Designing a minibinder against the VapC45 PIN like domain-containing protein

The target is the VapC45 PIN like domain-containing protein from Rhodobacterales: MVKVLFDHNMPPCIARAMHELIRIDDHEAYALREKFPTNISDIDYFSKLNRDWIVVSKDLQNSRKKAERSAILRNRVVAFYLSPSLQKKKVGEQAAAIMWHWDKMLAHRANVENGLFLLPENKSRFKSL

The starting minibinder is: GRIRVRLDPERERVRIEQDGDIIVAELPPDAEFIKAYRDDGSLKFVLVLDDDERMLAQILDRDGELIGHAHLERDPDGNTFTGEVELQ

Here is the predicted structure of the unmutated complex.
Amino acid sequence: MVKVLFDHNMPPCIARAMHELIRIDDHEAYALREKFPTNISDIDYFSKLNRDWIVVSKDLQNSRKKAERSAILRNRVVAFYLSPSLQKKKVGEQAAAIMWHWDKMLAHRANVENGLFLLPENKSRFKSL
Amino acid sequence: GRIRVRLDPERERVRIEQDGDIIVAELPPDAEFIKAYRDDGSLKFVLVLDDDERMLAQILDRDGELIGHAHLERDPDGNTFTGEVELQ
């Protein structure tokens, strides 16, 4: 079982839609506000996660901050950050791209201890951040 | 420290060098991940091959705890990736 957490910068409707699609295989997806207080810091919510979790976020700049990276890595989280081109797409297109990449996201969660990766619009490969 | 990963697709092998130590692992066709083990069976390296120009290497201790990682860059020869280990 893998749990997907959509960071506060992601539309909650994507989390709800994804949940309905992946629960058929016993996976779960949540908007951040469904699991944590709305004012929780990124560092604090990462500290409550573990290797069962994937995080999806739009805030690519945070992937470069040492404190954010350290929190993701030490808590054994795998995080995906939407590419700039995908961030410019409509919500439905973002949801479709995430679902198109779902099997590869699962493979990353299963095979690496932790990591930060770019989630592309059209490409088949995830760049390591 | 420095880490170097050399891919040999014809022999389906990968060679990982770190601090004078060498581990050879299998390189299946179209592999996206390589797991390399010490002689005692403990996992030492996880390589992520899902990028043409870069490779992520994760380094684990004998208890399975992540002790470092490296972002490796493809060398001009095309089959070698080199980078520096960042301790956790």
């Amino acid at each position: 079982m893998v749990k997907v957490l959509f960071d506060h910068n992601m539309p909650p409707c994507i989390a709800r839609a994804m949940h309905e699609l992946i629960r058929i295989d016993d996976h779960e997806a949540y908007a951040l506000r469904e699991k944590f207080p709305t004012n929780i810091s990124d560092i604090d919510y990462f500290s409550k996660l573990n290797r069962d979790w994937i995080v999806v976020s739009k805030d690519l700049q945070n992937s470069r901050k040492k404190a954010e990276r350290s929190a993701i890595l030490r808590n054994r989280v795998v995080a995906f950050y939407l590419s700039p081109s995908l961030q410019k797409k409509k919500v439905g297109e973002q949801a479709a791209a995430i679902m198109w990449h779902w099997d590869k996201m699962l493979a990353h969660r299963a095979n690496v201890e932790n990591g930060l990766f770019l989630l592309p619009e059209n490409k088949s490969r995830f760049k390591s951040l | 420290g420095r880490i170097r990963v050399r891919l040999d697709p014809e022999r389906e092998r990968v060679r990982i060098e770190q601090d004078g130590d060498i581990i050879v692992a299998e390189l299946p066709p179209d592999a996206e991940f390589i797991k390399a083990y010490r002689d005692d069976g403990s996992l030492k390296f996880v390589l992520v091959l899902d990028d043409d120009e870069r490779m992520l290497a994760q380094i684990l201790d004998r208890d399975g705890e992540l002790i470092g990682h490296a972002h490796l860059e493809r060398d001009p020869d095309g089959n070698t990736f080199t980078g520096e280990v960042e301790l956790q």

All structures here are predicted, and every effect on binding is a computed judgment of the modelled interface, not a measurement.

What does D50I do in the binder's fifth strand? The calculation disfavors it, so the starting design remains the parent, the best design so far. D50 forms a salt bridge with target K104, rests against target H108 and R125, and hydrogen bonds to the backbone of target F126. Isoleucine can make neither polar interaction, which may be why the variant has no reliable placement on the target.

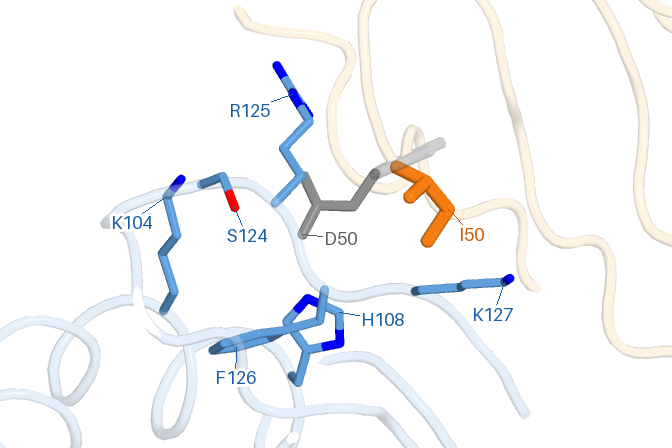
D50I near target K104, H108, R125 and F126, with the old side chain gray, the new one orange and target residues blue. Dashes in these pictures mark polar contacts in a single prediction; the discussion ignores those that don't recur across predictions.

How does L56I fare in the binder's sixth strand? It is expected to reduce affinity and is dropped. The parent's L56 lies against target F117, whereas the variant's binding position is uncertain. Isoleucine is just as greasy but branches nearer the backbone, suggesting that shape matters beside this aromatic ring.

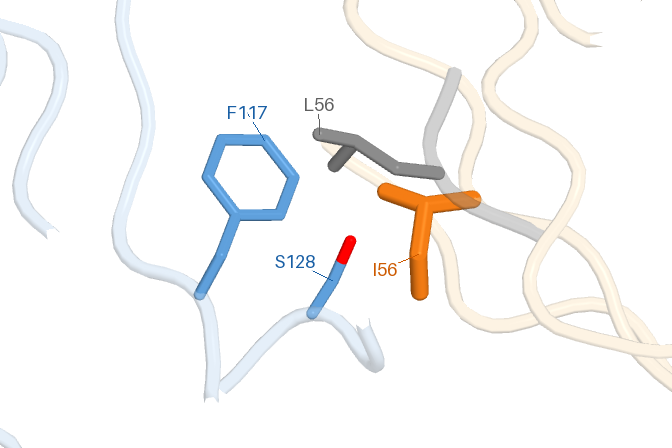
L56I with target F117 and S128.

What follows from F33W in the binder's fourth strand? This substitution is disfavored by the calculation, and the parent stands. F33 nestles against target A107, H108, N111 and V112. The larger tryptophan ring may fit that patch poorly, although the modelled complex is too doubtful to show how.

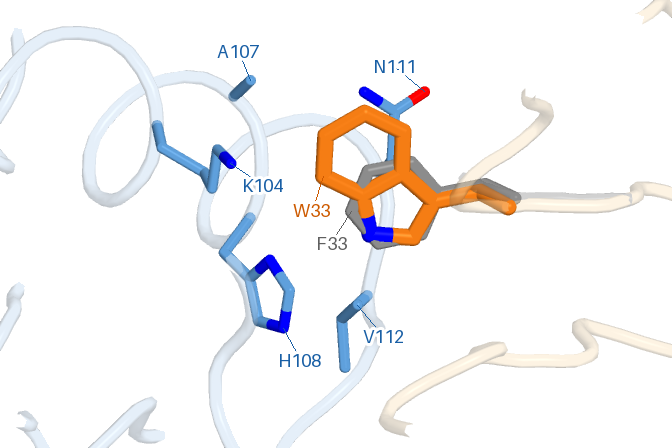
F33W with target A107, H108, N111 and V112.

Does D50N change the binder's prospects? It lowers predicted affinity and is not kept. Asparagine is close to aspartate in size and can still hydrogen bond, but it cannot form the salt bridge to target K104. No dependable pose emerges, which suggests that the negative charge itself is useful here.

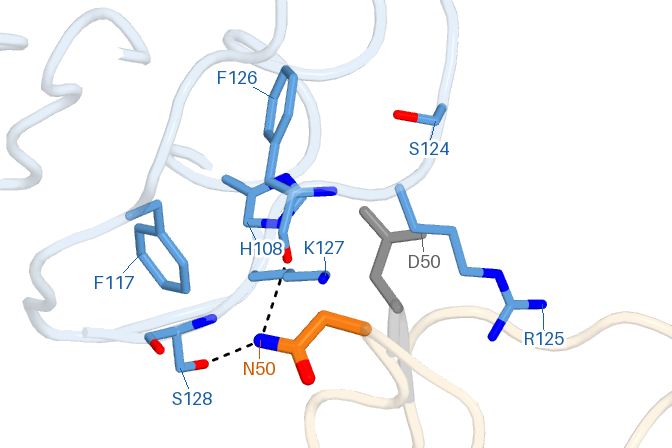
D50N with target H108, R125, F126 and K127.

What happens with Q88Y, at the binder's C-terminal end? The calculation prefers the parent. Q88 only grazes target L73 and N114, yet with tyrosine there the binder cannot be placed with confidence. Such faint contacts do not explain the loss.

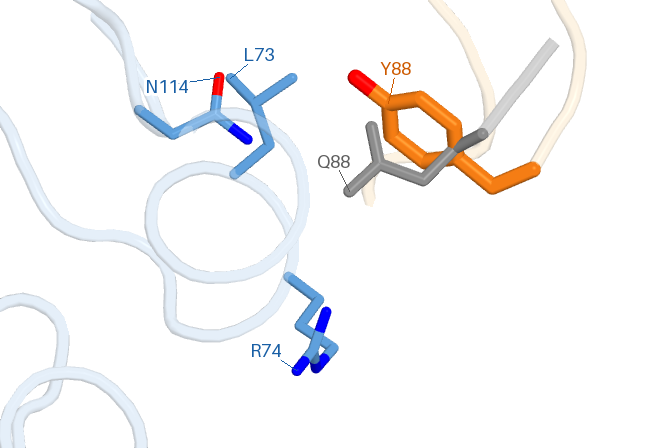
Q88Y with target L73, R74 and N114.

How does the binder respond to D50M? Affinity is expected to fall, so aspartate stays. Methionine is flexible and unbranched, but it cannot replace the polar links to target K104 and F126, and the pose is again unresolved. Isoleucine's branching is therefore unlikely to be the whole problem at this position.

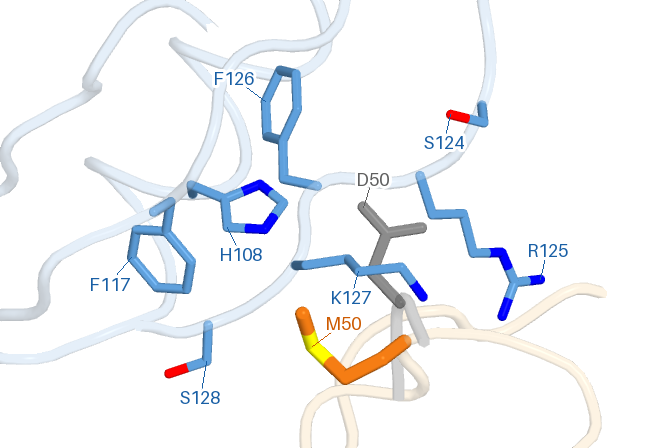
D50M with target H108, R125, F126 and K127.

What comes of L56N in the binder's sixth strand? The calculation disfavors it, and leucine is retained. Asparagine has roughly the outline of leucine but offers a polar amide where target F117 had a hydrocarbon partner, and the variant finds no convincing position. Together with the isoleucine trial, this suggests that the site needs both leucine's shape and its nonpolar character.

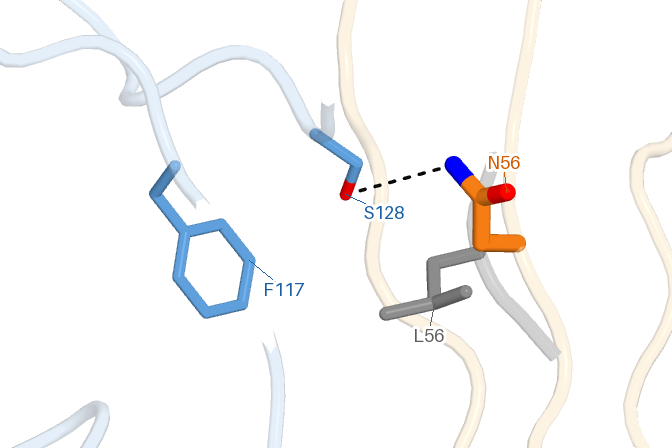
L56N with target F117 and S128.

What does L66Y do in a binder loop? It is favored by the calculation and becomes the new parent. Leucine hardly reaches target E113 and N114, while tyrosine packs against both, plausibly because a broad ring with a polar tip suits this polar loop. Binder D50 also rearranges, trading its salt bridge to target K104, its packing against R125 and its hydrogen bond to F126 for hydrogen bonds to the side chain and backbone of target S128. That particular salt bridge thus appears dispensable.

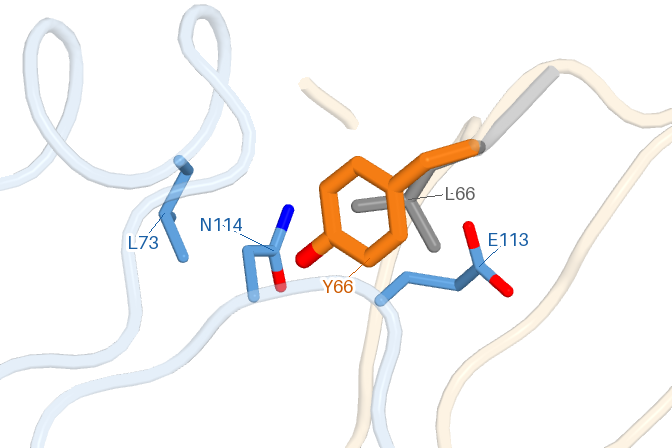
L66Y with target L73, E113 and N114.

How does R54E, in the binder's sixth strand, compare with this parent? Predicted affinity is essentially unchanged, and the substitution is not carried forward. R54 leans on target K127, bringing two positive charges close together. Glutamate removes that repulsion but only brushes target K127 and S128, without forming a salt bridge. Meanwhile binder D50 leaves target S128 and recovers its earlier contacts with K104, R125 and F126. The gains and losses may simply cancel, so reversing an awkward-looking charge is not necessarily enough to improve a design.

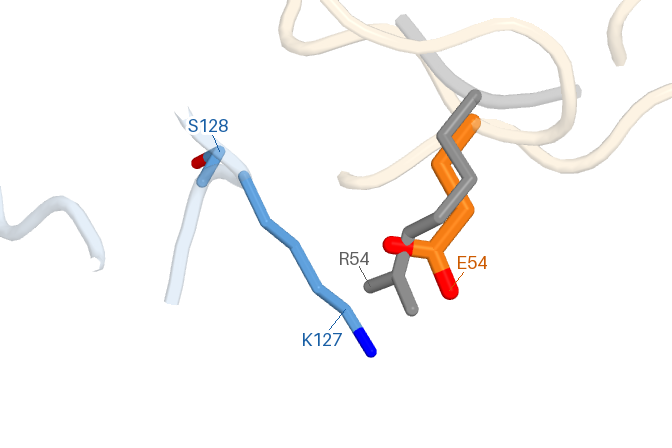
R54E with target K127 and S128.

What is the effect of D50K on the binder? It is strongly disfavored by the calculation and is discarded. In the parent, D50 hydrogen bonds to both the side chain and the backbone of target S128, while its own backbone bonds to target R125. The lysine variant yields no trustworthy complex. A likely reason is that a long, positive side chain cannot reproduce the bonds to S128 and is repelled by a stretch of the target that already carries R125 and K127.

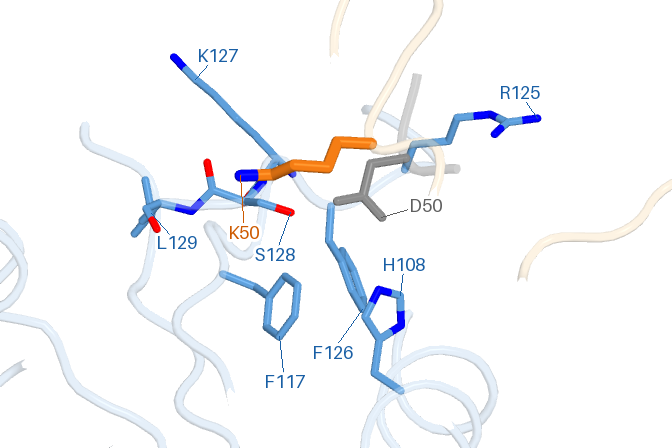
D50K laid onto the parent's pose, with target R125, F126, K127 and S128.

Where does F33L leave the binder? It is expected to reduce affinity sharply, so phenylalanine stays. Leucine still touches target A107 and N111 but loses the ring's contacts with H108 and V112. Binder V48 now packs against target H108, and the backbone of binder D30 gains a hydrogen bond to target R125, but these evidently do not compensate. With both a larger and a smaller side chain disfavored, this largely helical patch seems closely matched to phenylalanine.

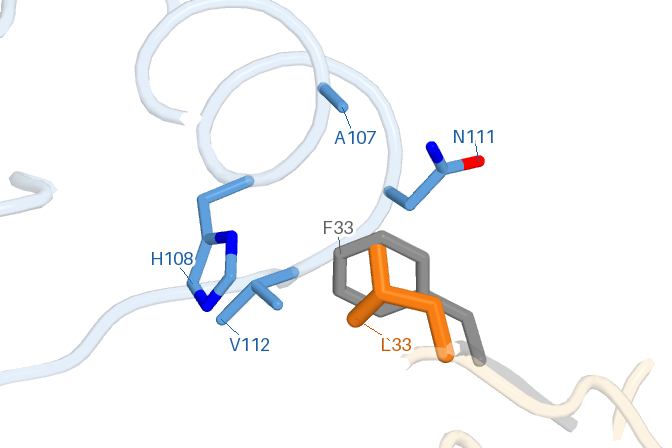
F33L with target A107, H108, N111 and V112.

What about V48S in the binder's fifth strand? The calculation disfavors it by a wide margin, and the parent is unchanged. V48 makes only glancing contact with target H108 and V112, yet serine leaves the binder's placement in doubt. The direct contacts are too slight to explain so large an effect. Valine may support the strand, as side chains branched near the backbone often do, or help keep water away from the patch that binder F33 covers.

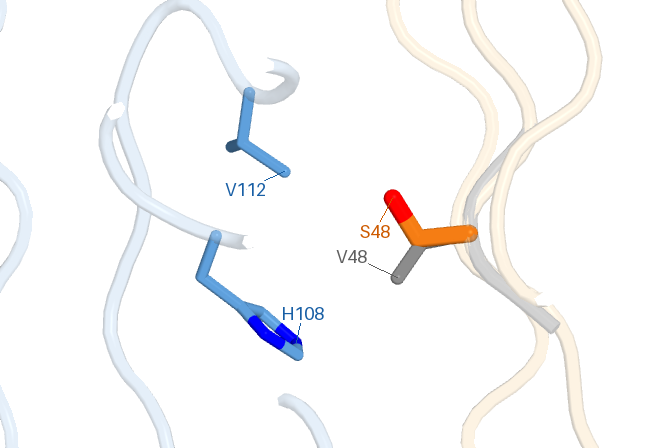
V48S with target H108 and V112.

How does L43K fare in a binder loop? It is expected to enhance affinity and joins L66Y in the parent. Leucine has no consistent contact with the target, whereas lysine forms a salt bridge with target E113. Its length and positive tip probably let a previously idle position reach an acidic group on a loop that the binder already engages.

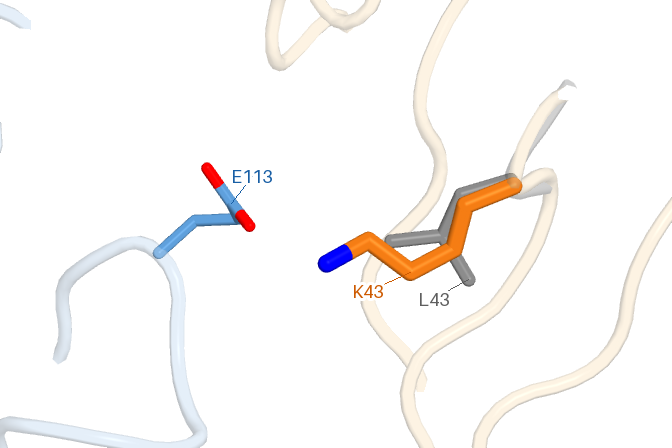
L43K with target E113.

What follows from G64K, in another binder loop? It is disfavored by the calculation, and glycine is kept. G64 just skims target E113, and the lysine instead skims target R76, which shares its charge. Binder R54 gains packing against target K127, but the salt bridge from binder K43 to target E113 disappears. That loss may account for the result, or the loop may need the backbone freedom of glycine.

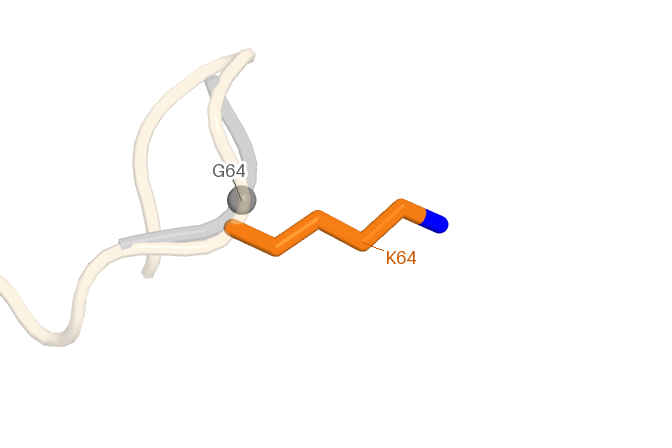
G64K, with no target residue close enough to be drawn.

What happens with Q58M in the binder's sixth strand? Affinity is expected to drop steeply, and the substitution is set aside. Q58 hydrogen bonds to the backbone of target E113 and N114 and to the N114 side chain, while also resting against E113. Methionine has similar reach but lacks the amide that can both donate and accept hydrogen bonds. The variant cannot be positioned reliably, suggesting that filling the space is not enough.

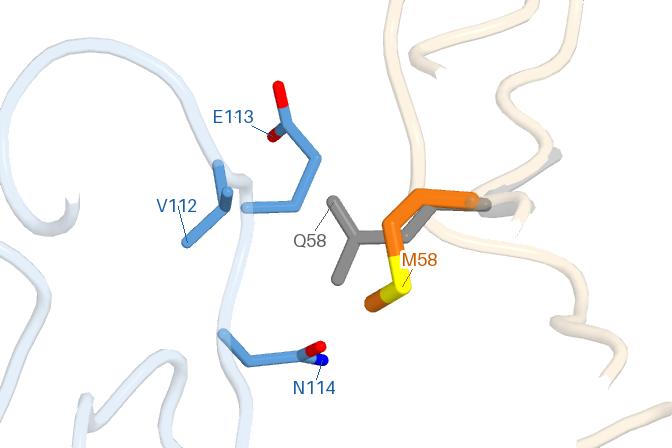
Q58M laid onto the parent's pose, with target V112, E113 and N114.

What does H69R do in the binder's seventh strand? The calculation favors it, making L43K+L66Y+H69R the parent. Histidine scarcely meets target R69 and L73. The longer arginine lies against target L73 and hydrogen bonds to the backbone of target L129, the last residue of the chain shown. It also comes near the positive charge of the target's own R69, and binder H71 loses its packing against target S128. The new contacts apparently outweigh both costs.

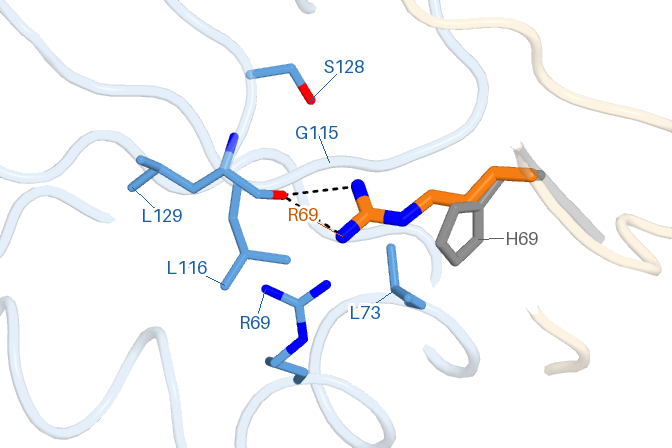
Binder H69R with target R69, L73, S128 and L129.

How does the binder respond to D50W? It is expected to reduce affinity, so the parent stands. Here D50 packs against target K127 and hydrogen bonds to the backbone of target S128. Tryptophan spreads over target F126, K127 and S128 but gives up that bond. Elsewhere, the backbone of binder D30 bonds to target R125, binder R69 bonds to target S128 and binder H71 packs against it again, while binder K43 loses its salt bridge to target E113. The added contacts seem not to repay the loss of aspartate's charge and of these polar links.

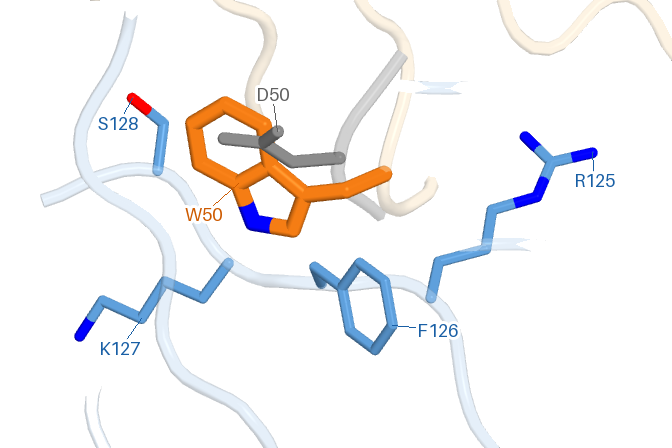
D50W with target R125, F126, K127 and S128.

What comes of Q58I in the binder's sixth strand? It is heavily disfavored by the calculation, and glutamine remains. The isoleucine side chain can form none of the hydrogen bonds to target E113 and N114, and the modelled complex is unreliable. Since methionine and isoleucine differ in shape yet both fare badly, the missing amide is the likeliest common cause.

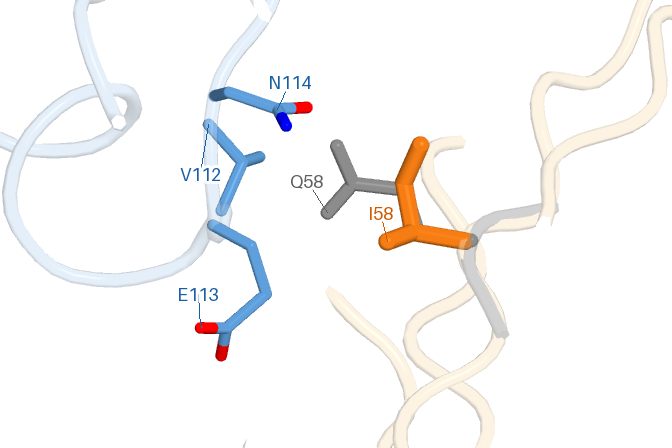
Q58I laid onto the parent's pose, with target V112, E113 and N114.

The best design overall is L43K+L66Y+H69R, which the calculation favors strongly over the start and models with a confident interface. Its sequence is: GRIRVRLDPERERVRIEQDGDIIVAELPPDAEFIKAYRDDGSKKFVLVLDDDERMLAQILDRDGEYIGRAHLERDPDGNTFTGEVELQ

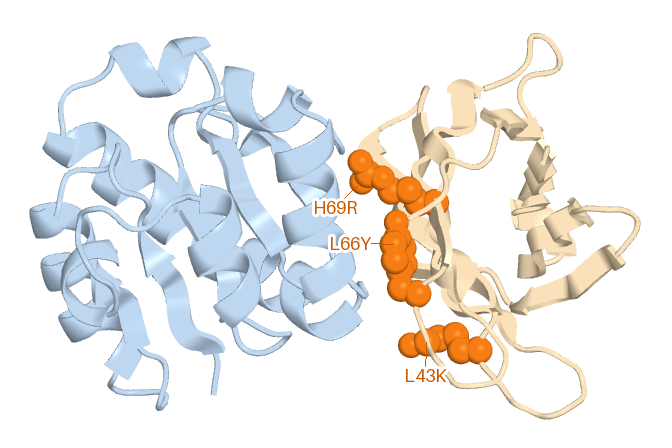
The whole final complex, with the target pale blue, the binder pale orange and the side chains of L43K+L66Y+H69R as orange spheres.

Against this target, the predictions favor a binder that combines closely fitted nonpolar side chains with specific polar ones. They prefer phenylalanine at binder position 33, against target A107, H108, N111 and V112, with valine at 48 near the same patch and leucine at 56 against target F117. They also prefer glutamine at binder position 58, to hydrogen bond with target E113 and N114, and the small, negative aspartate at 50, beside the basic target stretch from R125 to S128.

Around these positions, the predicted gains come from residues that begin with little or no contact: lysine at binder position 43 pairs with target E113, tyrosine at 66 covers target N114, and arginine at 69 reaches target L73 and L129. The favored design also retains salt bridges from binder E32 to target K104 and from binder E65 to target R76. Within the binder, the predictions argue against resizing F33, reshaping L56 or making it polar, putting serine at 48, replacing the Q58 amide with a nonpolar group, and removing or, above all, reversing the charge of D50. They also disfavor lysine at 64 and tyrosine at 88, so a faint contact alone does not mark a position as free to change.